# A nanobody against a bacterial N-acetyltransferase domain

The nanobody covered a surface of strands and flanking loops on a bacterial N-acetyltransferase domain-containing protein. Aromatic side chains lay in the middle of this patch, with acidic and basic residues around them.

Target sequence: MALTIRAADAADLPGLRALFLATRRETYPWLAPDSLREADLDAQTEGERLWVALGAGDELAGFVSLWQPDGFIHHLYVGRDWRRQGVARALLRALPGWPATRYRLKCLRRNAAALAFYQACGFVEMGAGTGEDGDYLLLESRGDLPLGAEA

Starting nanobody sequence: QVQLQESGGGLVMTGGSLRLSCAVSGRNFKFYTIAWFRQAPGKEREFVSGMVLFFGDTYSADSVKDRFTISRDKTKNTVYLQMNSLKPEDTAVYYCAAIRSRLLEDRTAPEDYDYWGQGTQVTVSS

Every structure and binding outcome here was computed, and none was measured. Residues are numbered sequentially along each chain, without an antibody numbering scheme. Mutations were always in the binder, and each step was made on and compared with the template, the best design up to that point.

## The CDR1 and CDR3 loops

Step 1 was I34F in CDR1, for which predicted binding was steady. Neither side chain made a lasting contact with the target, and the template kept isoleucine.

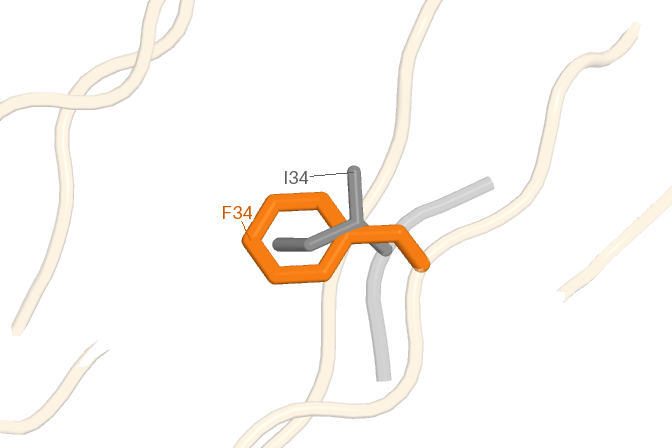
Close-up of I34F, old side chain gray and new one orange; target residues, blue in the close-ups, are too distant to appear here. Throughout, dashed lines are the polar contacts of just the one model drawn; a bond that most other predictions lack is treated as absent in the text.

Step 2 paired K30R in CDR1 with R100Q in CDR3, and the predicted effect was neutral. Arginine preserved the lysine's salt bridge to target E46, while glutamine rested against target W67 as the old arginine had. With the main contacts merely reproduced, neither mutation was kept.

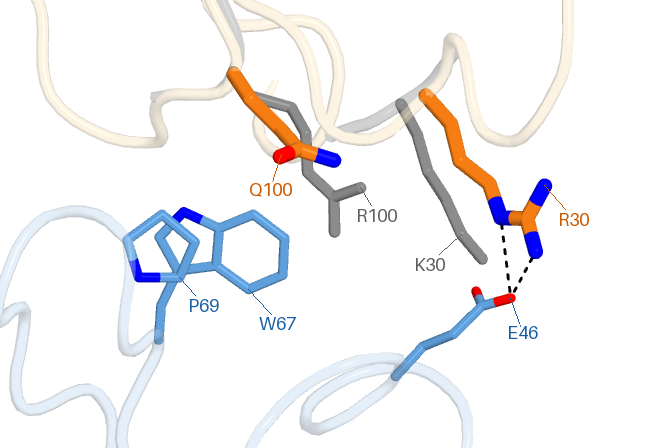
R100Q and K30R with target E46, W67 and P69.

After step 3, R102I with A109G in CDR3, modelled binding was reduced. Binder R102 had formed a salt bridge with target E48, hydrogen-bonded to E46 and D70, and lain against W67 and F72. Isoleucine retained only the F72 contact, and the pose shifted. Position 109 had no stable contact, so the lost arginine was the likelier cause, though glycine could also have loosened the loop. Both were dropped.

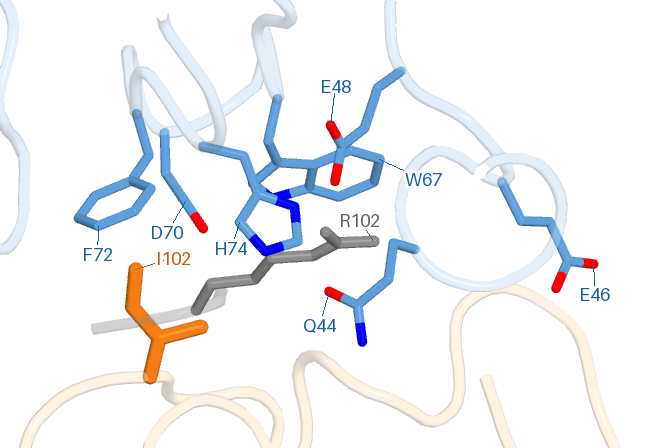
R102I with target Q44, E46, E48, W67, D70, F72 and H74.

For step 4, S101K with D106A in CDR3, predicted binding was far lower. Binder S101 had hydrogen-bonded to target D70, and binder D106 had paired with target R104. The mutant could not be docked reliably, leaving no new contacts to interpret, and it was discarded.

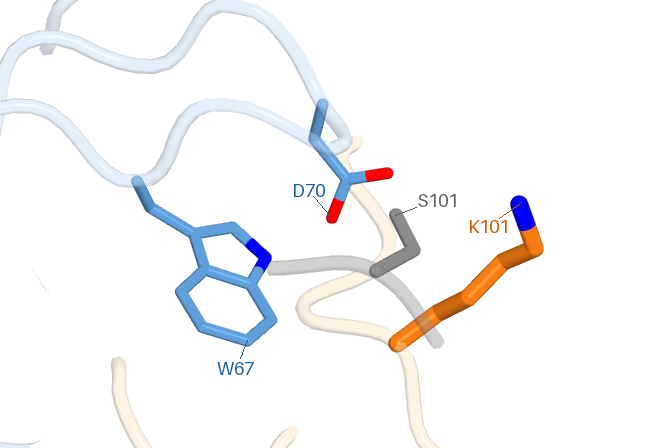
S101K with target W67 and D70.

## CDR2 and CDR1 around target K106

Step 5 combined F54Y and F55L in CDR2, and the computed effect was an improvement. The phenylalanines had leaned on target Q44, F72 and H74. In a shifted pose, Y54 lay against target F72 and K106, while L55 met target Y136 through both packing and a backbone hydrogen bond. Binder R27 and N28 also reached target A43. These gains apparently outweighed losses such as the salt bridge from binder D57 to target K106, and the pair entered the template.

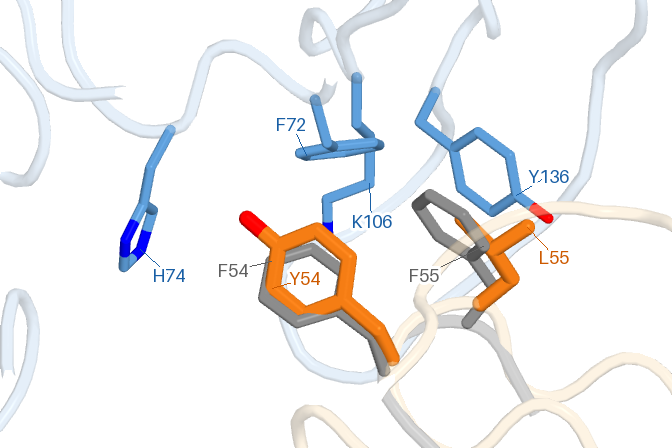
F55L and F54Y with target F72, H74, K106 and Y136, the old binder laid onto the new pose.

Binding after step 6, K30R alone, was predicted to improve. Lysine had only grazed target Q44 and E132, whereas arginine formed a salt bridge with target D133, despite lying near the positive target K106. Binder R72 and R107 gained bridges to target E132 and D70, respectively. K30R had been part of a neutral pair in step 2, so its value probably depended on the new pose. It was carried forward.

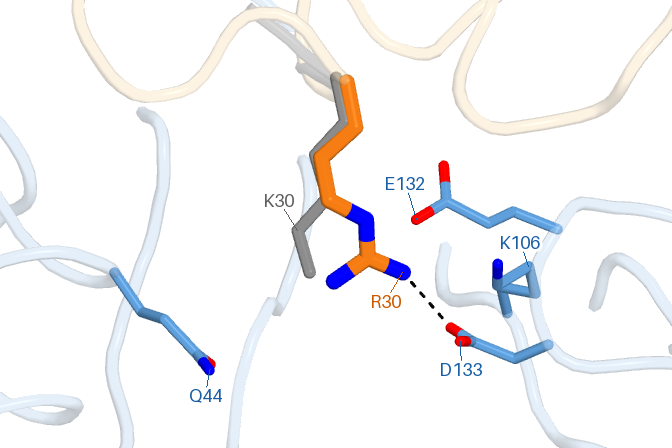
K30R with target Q44, K106, E132 and D133.

For step 7, Y54R with L55M, modelled binding was much lower. Both old residues had touched target K106, and L55 had also held Y136. The pose moved, taking R54 to target A43 and E46 and M55 to target F72, and binder R30 lost target D133. An arginine may have been unwelcome beside the target's lysine, although it was not tested alone. The template stood.

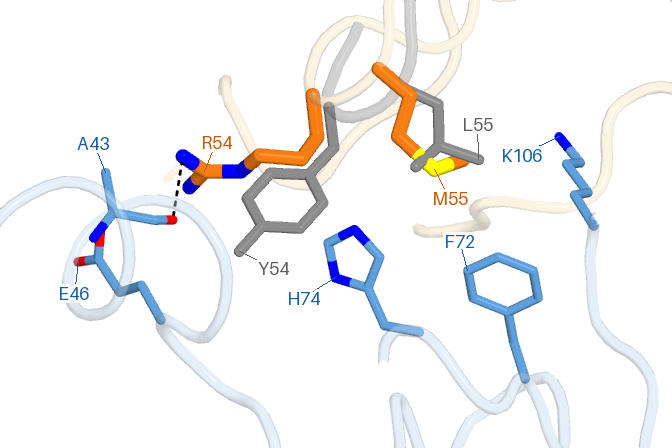
L55M and Y54R with target A43, E46, F72, H74 and K106, the old binder laid onto the new pose.

## CDR3 and CDR1 at the acidic rim and aromatic patch

Step 8 introduced R27N and R100Y, and the predicted effect was a reduction. Asparagine gave up binder R27's salt bridge to target E46. Tyrosine kept R100's contacts with target W67 but lost its bridge to E48 and its hydrogen bond to the E46 backbone. Removing two positive charges from this acidic rim plausibly explained the decline, and neither change was retained.

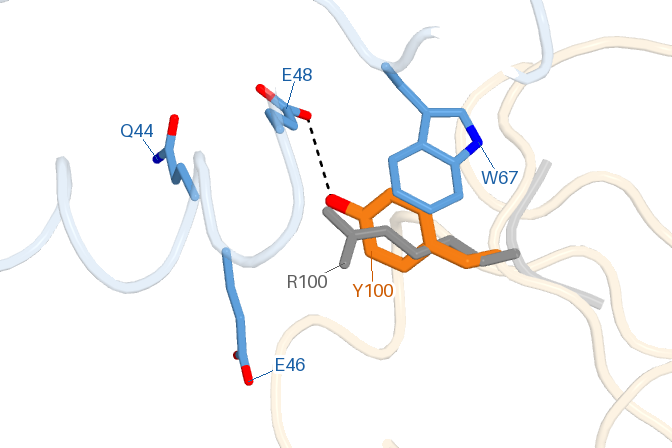
R100Y with target Q44, E46, E48 and W67.

After step 9, N28M with R100W, computed binding fell sharply. The mutations removed the asparagine that bonded to the target's A43 backbone and the arginine that engaged E46, E48 and W67. No trustworthy pose emerged to show which mattered more, and both were dropped.

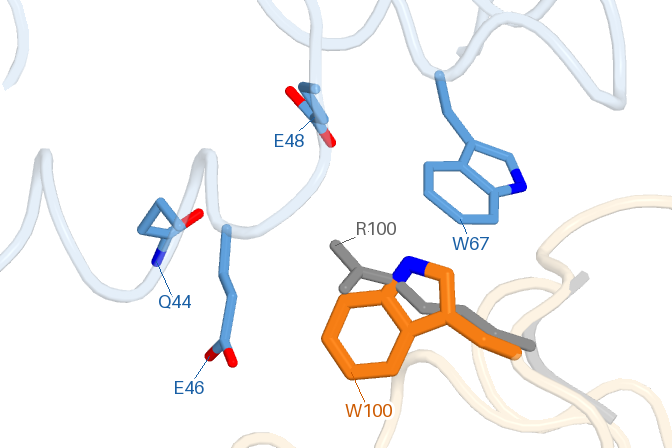
R100W with target Q44, E46, E48 and W67.

For step 10, L103Y, predicted binding was lower. Leucine had nestled against target D70, F72 and R104. Tyrosine exchanged D70 for target L138 and was not kept.

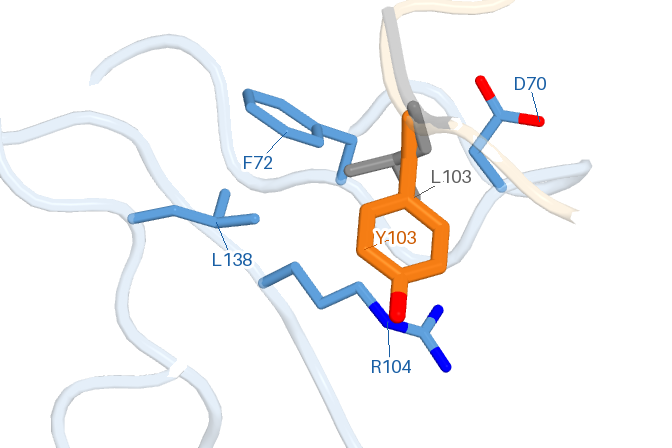
L103Y with target D70, F72, R104 and L138.

In step 11, the modelled effect of L103F was a reduction. Phenylalanine held target D70 and R104 but lost F72. Since both rings fared worse, with or without a hydroxyl, the site seemed to suit the smaller, branched leucine, which stayed.

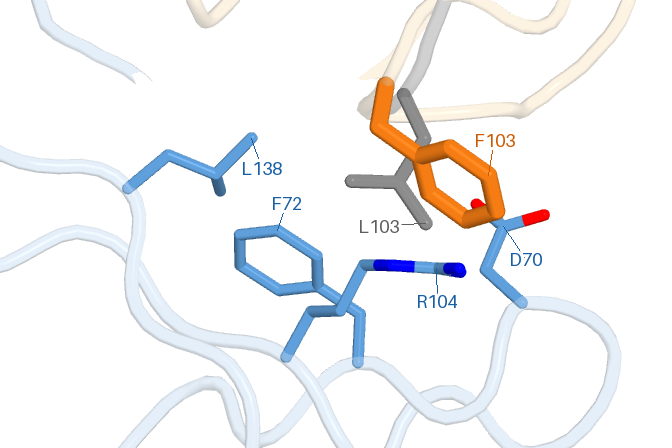
L103F with target D70, F72, R104 and L138.

After step 12, R102W with R107K, predicted binding was essentially unchanged. Tryptophan lost the arginine's salt bridge to target E48 and hydrogen bond to H74, but spread over E48, W67, F72 and H74. Lysine dropped binder R107's bridge to target D70. Broader packing may have offset the lost polar contacts, and the template remained as it was.

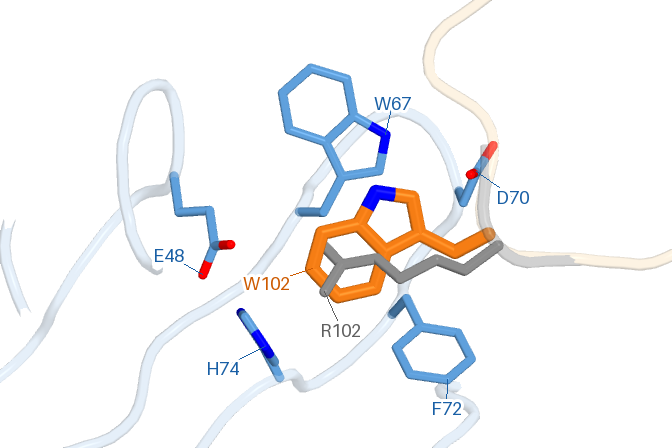
R102W with target E48, W67, D70, F72 and H74.

For step 13, Y54L with R102L, computed binding was far lower. Position 54 left target F72 and K106 for H74, while L102 touched target W67 and F72 but lost E48 and H74. The pose shifted, and binder N28 and R30 lost their links to target A43 and D133. As in step 3, a shorter aliphatic residue at 102 accompanied a decline, though neither test isolated it. The pair was discarded.

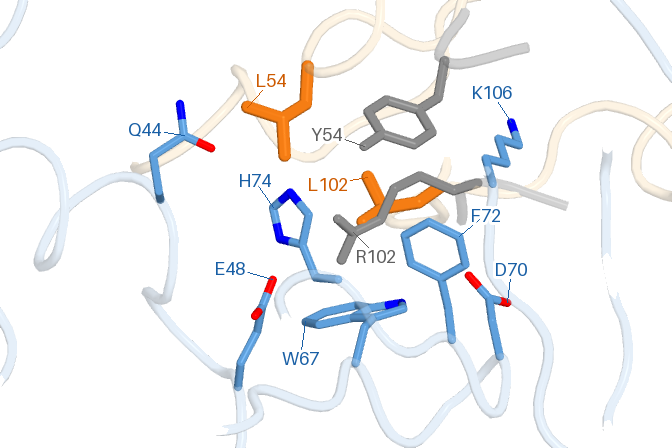
R102L and Y54L with target Q44, E48, W67, D70, F72, H74 and K106.

## Charged positions in CDR2

Step 14 joined I34F with D57K, and the predicted effect was an improvement. Aspartate had only brushed target Y136, whereas lysine hydrogen-bonded to the target's A128 backbone. Binder L55 and L104 gained packing against target L138, although binder R107 lost its bridge to target D70. F34 again made no lasting contact, making D57K the likelier contributor, though it was never tried alone. Both joined the template.

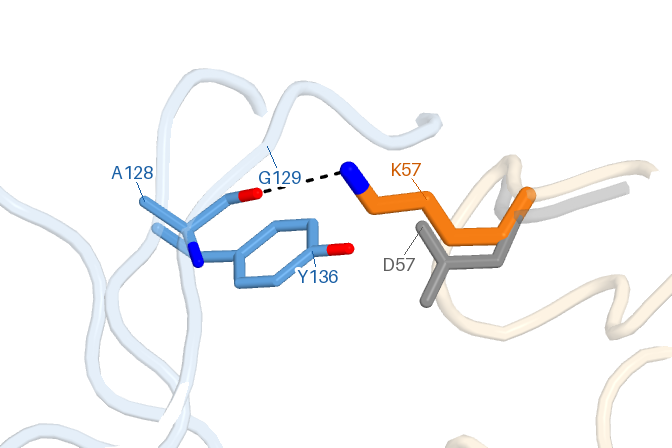
D57K with target A128, G129 and Y136.

Binding after step 15, Y54D with D106K, was predicted to improve. Aspartate gave up the tyrosine's contact with target F72, but kept its packing and backbone hydrogen bond with target K106 and added a salt bridge to that lysine. Binder position 106 had no stable contact before or after. The new charge pair may have outweighed binder R102's lost bonds to target E48 and D70, and both mutations were kept.

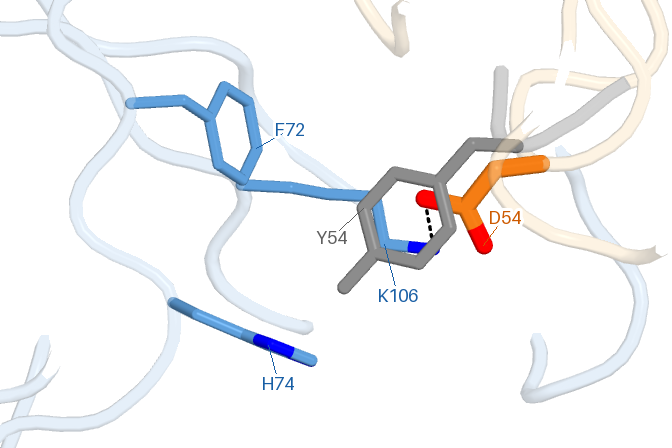
Y54D with target F72, H74 and K106.

For step 16, D54N, modelled binding was far lower. Asparagine, similar in size but uncharged, still touched target K106, with a hydrogen bond replacing the salt bridge. Binder R102 recovered its bonds to target E48 and D70, while binder L55 and L104 lost target L138. This single change pointed to the negative charge as the important feature at 54, and aspartate stayed.

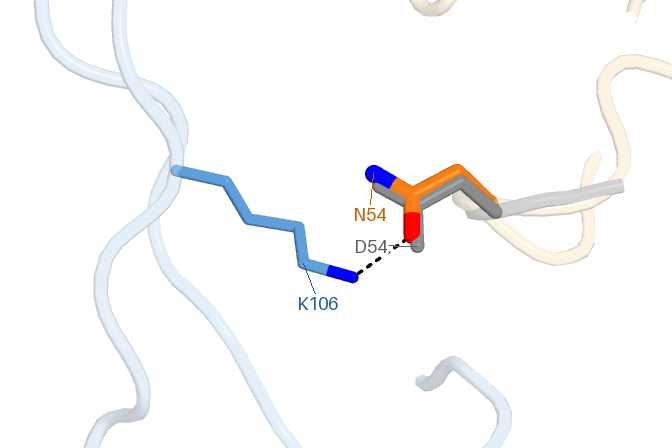
D54N with target K106.

## The whole interface

The best design came from step 15 and was predicted to bind far better than the starting nanobody, with a confidently modelled interface. It carried K30R, I34F, F54D, F55L, D57K and D106K.

Final sequence: QVQLQESGGGLVMTGGSLRLSCAVSGRNFRFYTFAWFRQAPGKEREFVSGMVLDLGKTYSADSVKDRFTISRDKTKNTVYLQMNSLKPEDTAVYYCAAIRSRLLEKRTAPEDYDYWGQGTQVTVSS

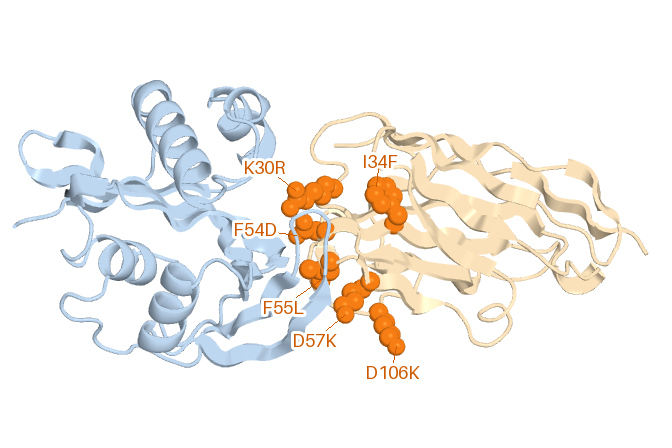
The final complex, target pale blue and binder pale orange, with side chains that differ from the start as orange spheres.

The predictions favored matching the target's charges: aspartate at binder position 54 for target K106, arginine at 30 for D133, and arginines at 27 and 100 for E46 and E48. They favored leucine at binder 103 against target D70 and R104, and a large side chain at 102, arginine or possibly tryptophan, over target F72 and H74. The best model also used binder L55 against target Y136 and L138, and hydrogen bonds from binder N28, K57 and S101 to target A43, A128 and D70, respectively.

The predictions argued most directly against neutralizing binder D54 or placing tyrosine or phenylalanine at 103. Evidence from paired mutations also counted against arginine or leucine at 54, aromatics at 100, lysine at 101, and leucine or isoleucine at 102.